An isoleucine flanked by a proline and a glycine marks one loop of the binding site on the target, a protein-tyrosine-phosphatase from Polynucleobacter. The site consists mostly of loops, with a helical lysine and phenylalanine alongside. The binder is a helical miniprotein of 91 residues.

Target sequence: MDKLRILTVCTANICRSPVAQLVLKEFLRSKEVVVTSAGIMAVNFLPAHKFINEIMHQEGYKDIALHQSHVIIPQMISLSDIILCMENTHLKWITEKNPSAIGKTRLLSHWSSKEDVPDPIGEPFEVFIENVKLIKQYCNEWSSKIVEIGFV

Starting binder sequence: SAEEVKQKIKALYKYLFTVNAKTTDQELKKVIADFLKDFSALDNKEAGEFFDKVGDEGLEELLTADIKDVKGLLEKLAKILKDFIAELAAQ

Modelled complex:
């Protein structure tokens, strides 16, 4: 019995896609789901950003401390059932390089705003808090839809 | 200023991610990863203090370097960063 595989994608895999990864994993914890994350320009093996570690730890996502960044590779794309992008530029990058992925690649914000999740790097701590809140909202919409449709 | 520090942080990340994506030099990739591991542990105030130790000329020298010179320049900044982190730990 195959698990549903979700890949979350941002630029660097240190501020946004690891948040979406852990939040989706938690929201779908009772389901047969695997959630991974990657970055289209990531440097491999970095921890999540300091502010992300602090916020996610405070909110009960202790596995954030185990995160290591990875650059996206074709095998990650081909193995995924759903690919969730923080920005339209990520979505375009994936689908132009992998046309067969068009049908499974969406914005994280697909079910509501259809807006980019902005890159918080370099911003003050409060901006990171608001970004995490926004990501959690979009992840809640996706988890609800995934359960509603019966993918899991 | 807080705005200048923010722009320096963004510029440094953008530059190093771009260099890492372009290079096939595995030693340079490791230097970049090790530097970013240390740098990303800083909050914005600490990053500003680090940039003050590097100086505008030192940062600009890195950000405008030919890719073949990046490793040596980044190793110099990495030493400054490690010394700075050791100072913070001693407080």
């Amino acid at each position: 019995m195959d698990k549903l595989r979700i890949l979350t994608v941002c630029t660097a895999n240190i501020c946004r896609s690891p948040v979406a990864q852990l939040v989706l994993k938690e929201f779908l914890r009772s389901k047969e789901v695997v959630v991974t994350s990657a970055g289209i320009m990531a440097v491999n093996f970095l921890p999540a950003h300091k502010f992300i570690n602090e916020i996610m730890h405070q909110e009960g996502y202790k596995d954030i401390a185990l995160h290591q960044s990875h650059v996206i590779i074709p095998q990650m794309i081909s193995l995924s059932d759903i690919i969730l992008c923080m920005e339209n530029t990520h979505l375009k990058w994936i689908t132009e390089k992998n046309p067969s992925a068009i049908g499974k690649t969406r914005l994280l914000s697909h079910w509501s705003s259809k807006e980019d999740v902005p890159d918080p790097i370099g911003e003050p701590f409060e901006v990171f808090i608001e970004n995490v809140k926004l990501i959690k909202q979009y992840c809640n919409e996706w988890s609800s839809k995934i359960v509603e449709i019966g993918f899991v | 200023s807080a705005e200048e520090v923010k722009q320096k942080i963004k510029a440094l990340y953008k530059y190093l991610f771009t260099v890492n994506a372009k290079t096939t030099d595995q030693e340079l990739k490791k230097v970049i990863a090790d530097f970013l591991k240390d740098f990303s542990a800083l909050d914005n105030k600490e990053a500003g203090e680090f940039f003050d130790k590097v100086g505008d000329e030192g940062l600009e020298e890195l950000l405008t370097a030919d890719i073949k010179d990046v490793k040596g320049l980044l190793e110099k900044l990495a030493k400054i960063l490690k010394d700075f982190i050791a100072e913070l730990a001693a407080q």

Nothing here is measured in a laboratory: the structures are predicted, and every outcome is computed from them.

Initially, the binder's first helix lays K6, I9, K10 and Y13 along target residues I121 to E123, while its F17 meets target A12 and V43 and its N20 meets V43. From the second helix, L36 and K37 reach target V43, L46 and P47. Binder D43 rests on target K50 and F51, and binder N44 hydrogen-bonds to the backbone of G122 and E123. Each mutant is made from, and compared with, the best design so far, called the reference. All substitutions are in the binder.

## T18M and A41W

Together, T18M and A41W probably leave the binder holding the target less tightly, so neither is kept. Methionine only grazes target M41, as threonine does. Tryptophan 41 gains a hydrogen bond to target K50, though through its backbone rather than its ring. Binder K37 gains target L46, but L36 loses V43, D43 loses K50, and N44 loses its bond to E123. These losses may outweigh the gains, with neither substitution separately accountable.

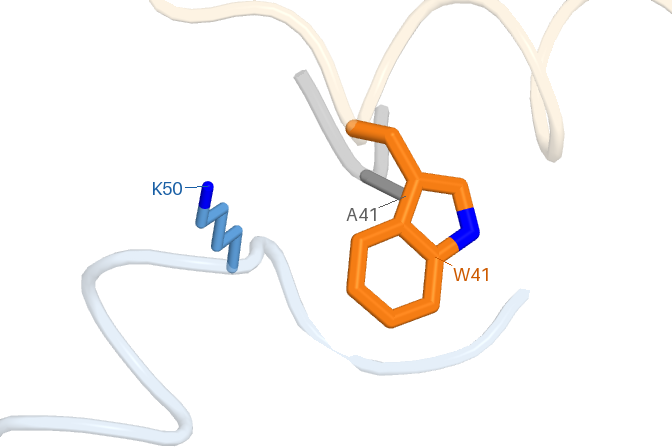
A41W beside target K50, with the old side chain gray, the new one orange and target residues blue. Dashes in these pictures mark polar contacts in a single prediction; a bond that most other predictions lack is treated as absent in the text.

## K6R and F17I

When introduced together, K6R and F17I have no appreciable effect on predicted binding, and the reference stands. Arginine extends to target P124 but lacks the lysine's salt bridge with E123. Isoleucine merely brushes target T11, M41 and V43, whereas phenylalanine sits against A12 and V43. Binder K10 trades its bond to the I121 backbone for contact with G122 and E123, and D43 leaves K50 and F51. The contacts do not explain why so much loss is tolerated.

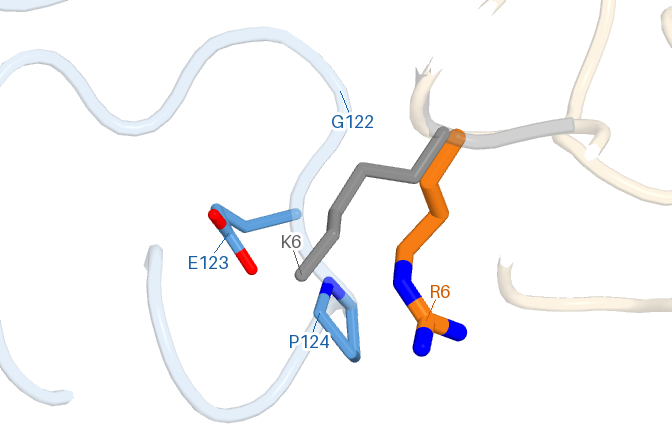
K6R with target G122, E123 and P124.

## Y13D

Compared with the reference, the Y13D mutant is predicted to bind far worse, and is discarded. Tyrosine 13, on the first helix, lies against target I121; with aspartate, the binder cannot be placed reliably at all. A short, charged side chain is presumably a poor substitute for a broad ring next to a hydrophobic residue.

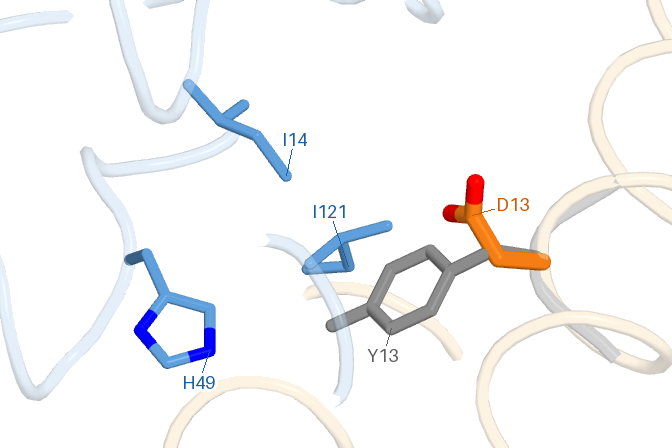
Y13D laid onto the earlier design's pose, with target I14, H49 and I121.

## I9L and K37P

Put simply, I9L with K37P is expected to make the binder stick less tightly, and the pair is dropped. Leucine keeps the contact with target G122, and proline adds L46 to the existing contact with P47. Binder K10, A21 and A41 gain contacts, but D43 leaves K50 and F51, and N44 loses its bond to E123. Proline may distort the second helix, although its effect cannot be separated from the leucine's.

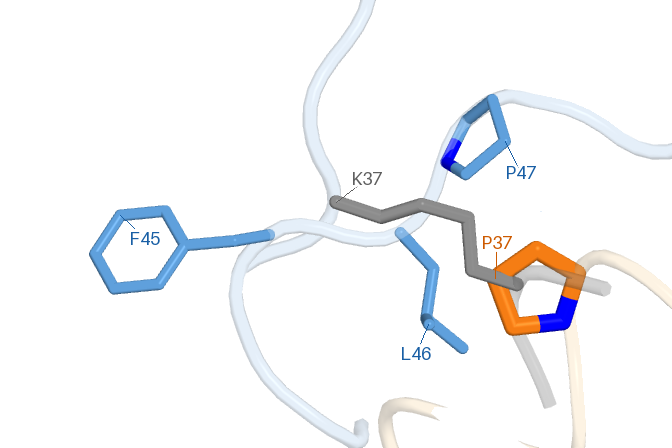
K37P with target F45, L46 and P47.

## S40Q

The S40Q mutant is predicted to be a stronger binder and becomes the reference. Serine, on the second helix, scarcely reaches target P47 and K50. The longer glutamine rests against P47 and hydrogen-bonds to the backbone of P47 and A48. Spanning this gap apparently more than repays the loss of contact between binder D43 and target K50.

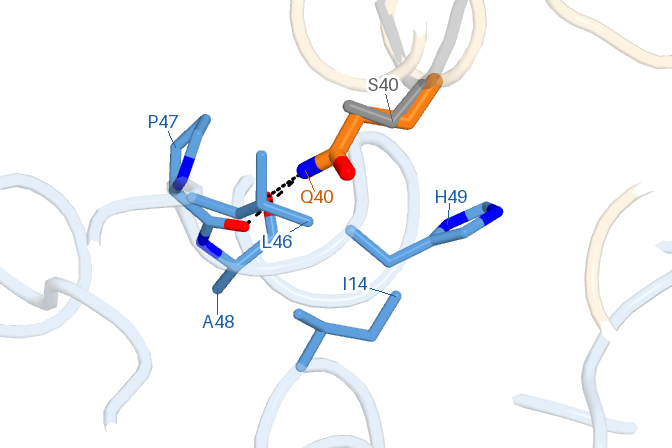
S40Q with target I14 and L46 to H49.

## Y13L

As far as predicted binding goes, Y13L is highly detrimental, so tyrosine stays. Leucine still touches target I121, but binder I9 loses G122, and K10 and Q40 lose their bonds to the backbone of I121 and P47, respectively. Hydrophobicity alone seems insufficient: the tyrosine's size and shape may seat the binder so that these other contacts can form.

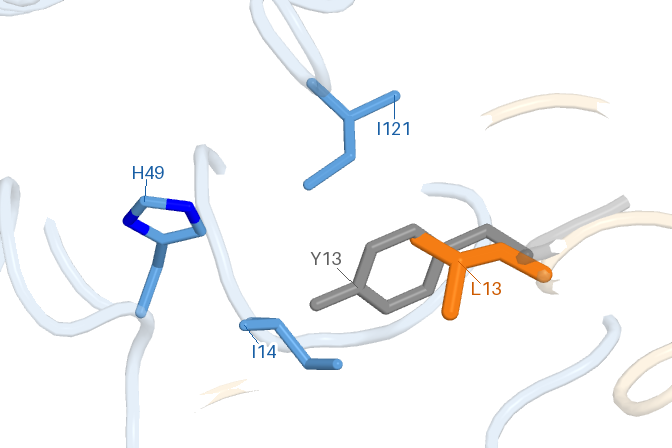
Y13L with target I14, H49 and I121.

## A33G

A33G probably leaves the binder holding the target about as tightly, and is not adopted. Alanine, on the second helix, only skims target V43, N44 and L46, and glycine still skims V43 and L46. Although binder Q40 no longer rests against P47, the missing methyl group seems to matter little.

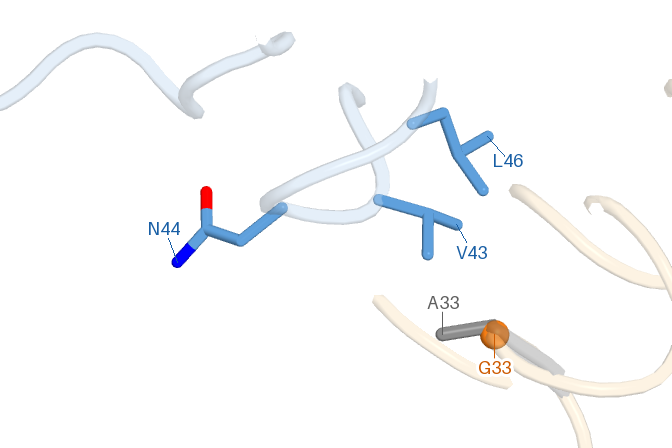
A33G with target V43, N44 and L46.

## N20P

When introduced into the reference, N20P severely impairs modelled binding and is rejected. Asparagine sits against target V43, which proline hardly reaches. Binder T18 gains M41, K10 touches I121 but loses its hydrogen bond there, and Q40 and D43 lose packing on P47 and F51. Because proline lacks a backbone amide hydrogen, it may disturb the first helix and shift the whole binding face.

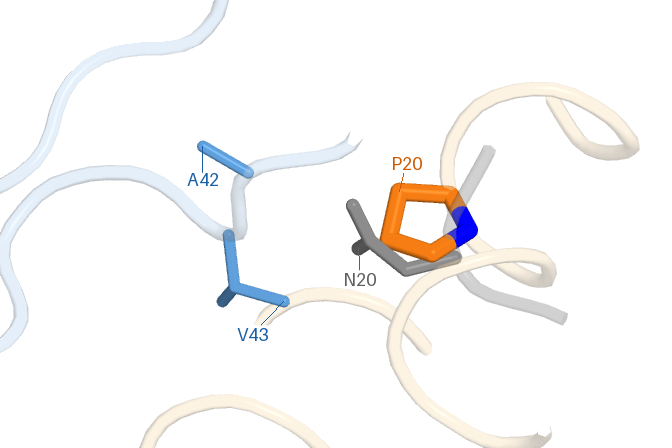
N20P with target A42 and V43.

## E27D

Set against the reference, E27D is judged equivalent in predicted binding and is not retained. Neither acidic side chain makes a lasting target contact from this second-helix position, so shortening it plausibly costs little. A new contact between binder I32 and target V43 brings no evident benefit.

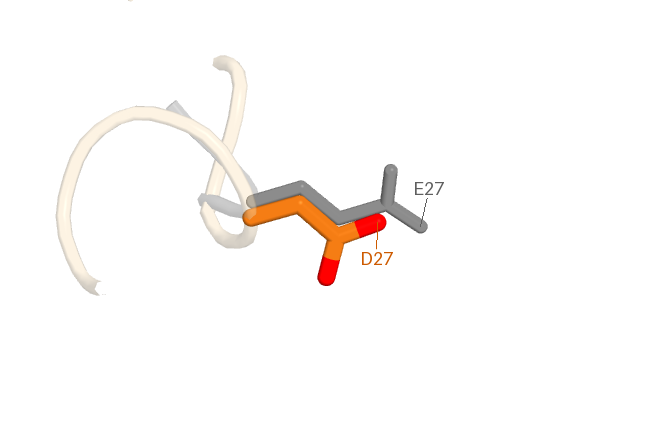
E27D, with no target residue close enough to be drawn.

## Q40M

In short, Q40M is expected to let the binder stick much as before, and glutamine remains. Methionine gives up the hydrogen bonds to the target backbone at P47 and A48, and instead nestles against I14, L46 and P47. Binder N44 also loses its bond to E123. Nonpolar packing can apparently replace hydrogen bonding here, suggesting that reach is what both residues offer over serine.

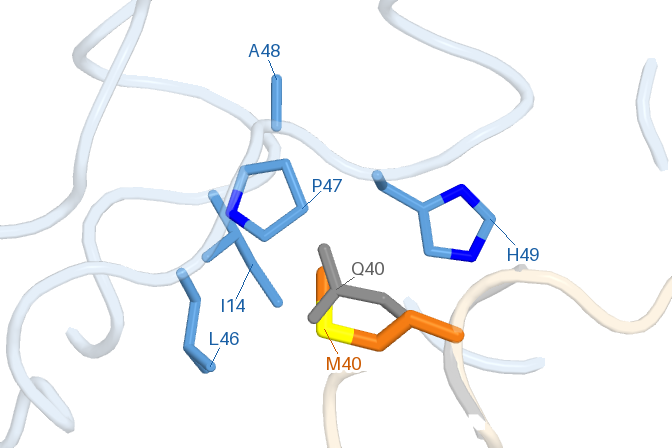
Q40M with target I14 and L46 to H49.

## F17L and K30E

The mutant carrying F17L and K30E is a stronger binder in the prediction, and both substitutions pass into the new reference. Leucine keeps target A12 but releases V43. Binder Y13 gains target I14, while Q40 loses its bond to A48. Position 30 has no persistent target contact with either charge. The smaller leucine may let the tyrosine settle more closely, but a longer-range effect of the charge reversal cannot be excluded.

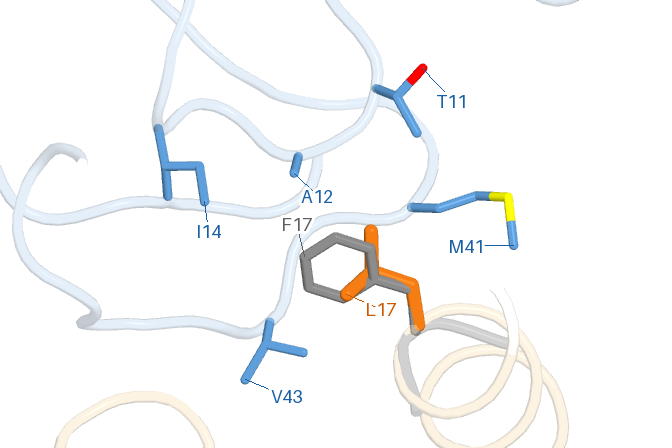
F17L with target T11, A12, I14, M41 and V43.

## I9N

For predicted binding, I9N is detrimental, and isoleucine is kept. Both side chains lie against target G122, so the contacts alone do not explain the decline. One possibility is that a nonpolar group covers this glycine better than an amide, which must shed water to do so.

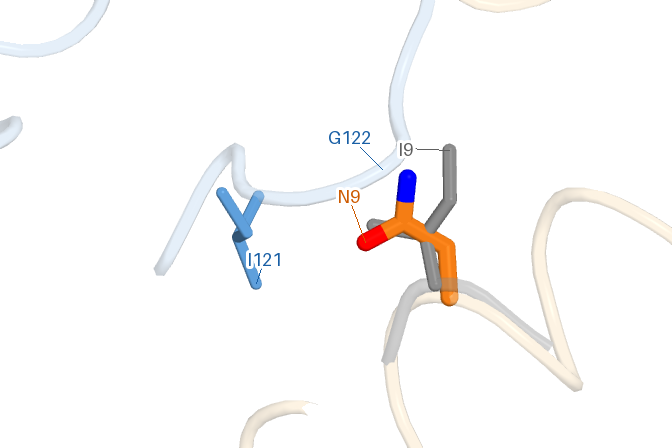
I9N with target I121 and G122.

## I32Y

I32Y probably leaves the binder holding the target far less tightly, and is discarded. Isoleucine 32 makes only marginal contact with target V43, yet the tyrosine mutant yields no dependable model of the complex. The larger ring may crowd the interface or upset the packing of the binder's own helices.

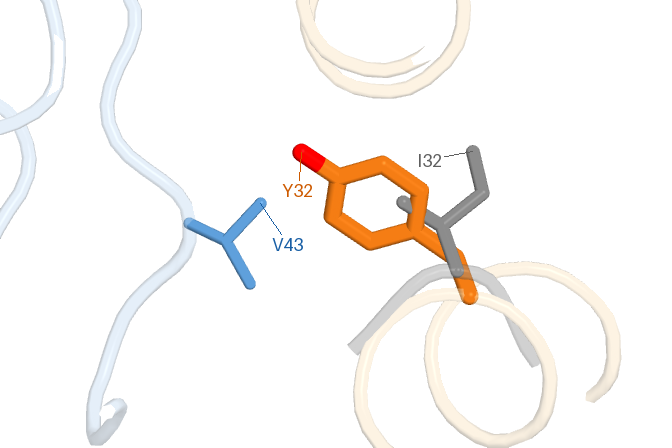
I32Y beside target V43.

## L36M

When placed in the reference, L36M has essentially no effect on computed binding, so leucine stays. Methionine meets target V43 and L46 from the second helix just as leucine does. This hydrophobic patch seems to accept either of these similarly sized nonpolar side chains.

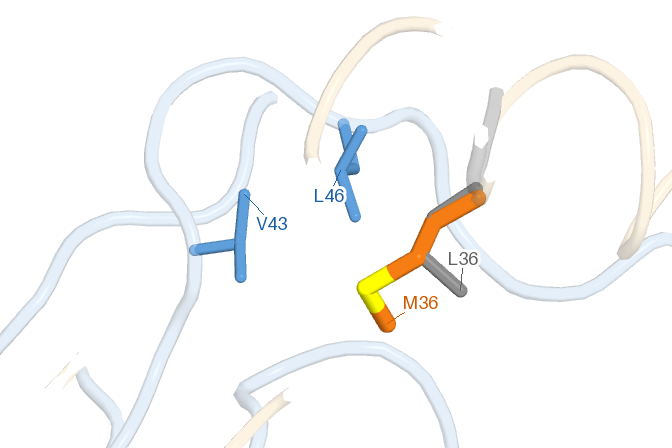
L36M with target V43 and L46.

## L17Y

Assessed against the reference, L17Y is predicted to bind worse and is not kept. Tyrosine adds target A42 and V43 to the contact with A12, and binder Q40 regains its bond to A48, but Y13 loses I14. That contact is also missing with phenylalanine at 17, suggesting that a ring here keeps Y13 from its best position.

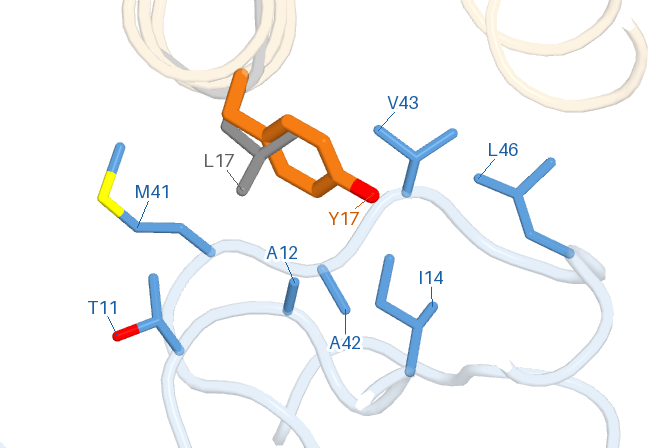
L17Y with target residues including A12, I14, A42 and V43.

## Y13I and L17W

Simply put, Y13I with L17W is expected to make the binder stick far less tightly, and both are dropped. Isoleucine retains target I121 but not I14, while tryptophan touches T11 as well as A12. Binder K10, Q40 and N44 all lose hydrogen bonds to the target backbone. The result agrees with the earlier costs of replacing Y13 and enlarging L17, although the two shares cannot be separated.

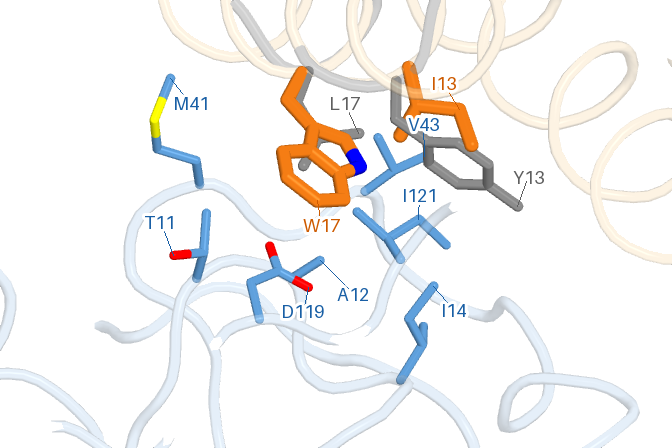
Y13I and L17W with target residues including T11, A12, I14 and I121.

## D43R

The D43R mutant is predicted to be a much weaker binder than the reference, which is unchanged. From its loop, arginine keeps the aspartate's contact with target F51 and forms a salt bridge with E54, but it also brings a positive charge close to K50. Binder N44 loses its bond to E123. Repulsion and this lost bond plausibly outweigh the new ion pair.

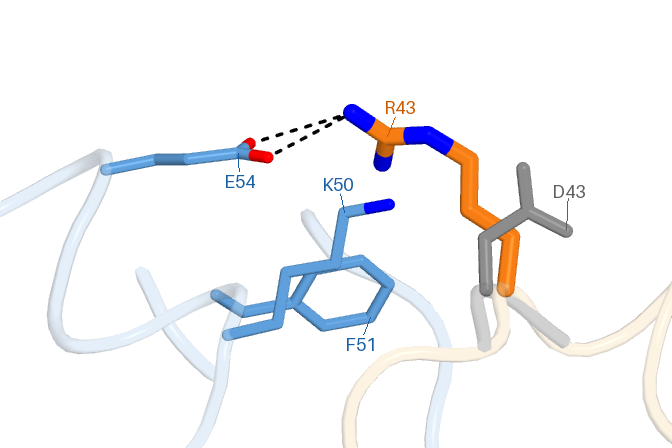
D43R with target K50, F51 and E54.

## What the target wants

The best design carries F17L, K30E and S40Q. Its interface is modelled with confidence, and its predicted binding is far better than that of the starting design.

Final binder sequence: SAEEVKQKIKALYKYLLTVNAKTTDQELKEVIADFLKDFQALDNKEAGEFFDKVGDEGLEELLTADIKDVKGLLEKLAKILKDFIAELAAQ

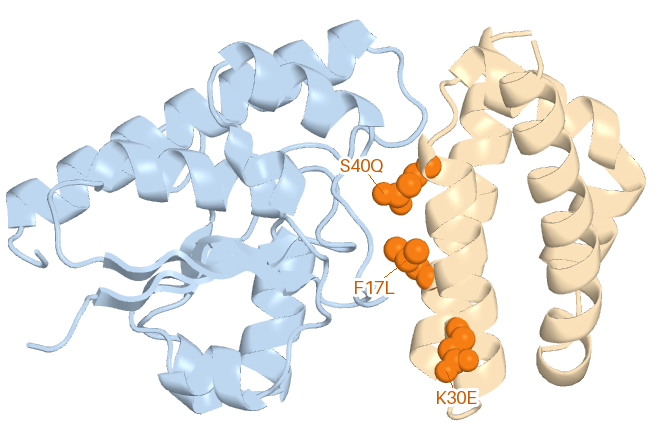
The final complex, with the target pale blue, the binder pale orange and side chains that differ from the start as orange spheres.

The predictions favor tyrosine at binder position 13, against target I14 and I121; every mutant replacing it fares far worse. Beside it, they favor leucine over tyrosine at 17, facing target A12, and isoleucine over asparagine at 9, covering G122. Position 40 benefits from a long side chain that reaches target P47, either glutamine or methionine, while leucine or methionine at 36 suits V43 and L46.

Around these positions, the best model keeps binder K6 and K10 paired with target E123, binder K10 and N44 bonded to the backbone of that same loop, N20 against V43, and D43 against F51. The predictions disfavor proline at 20, tyrosine in place of I32, and arginine at 43, close to target K50. Additional contacts are not sufficient in themselves: the favored designs fill gaps while keeping the tyrosine seated and most of the hydrogen bonds to the target backbone intact.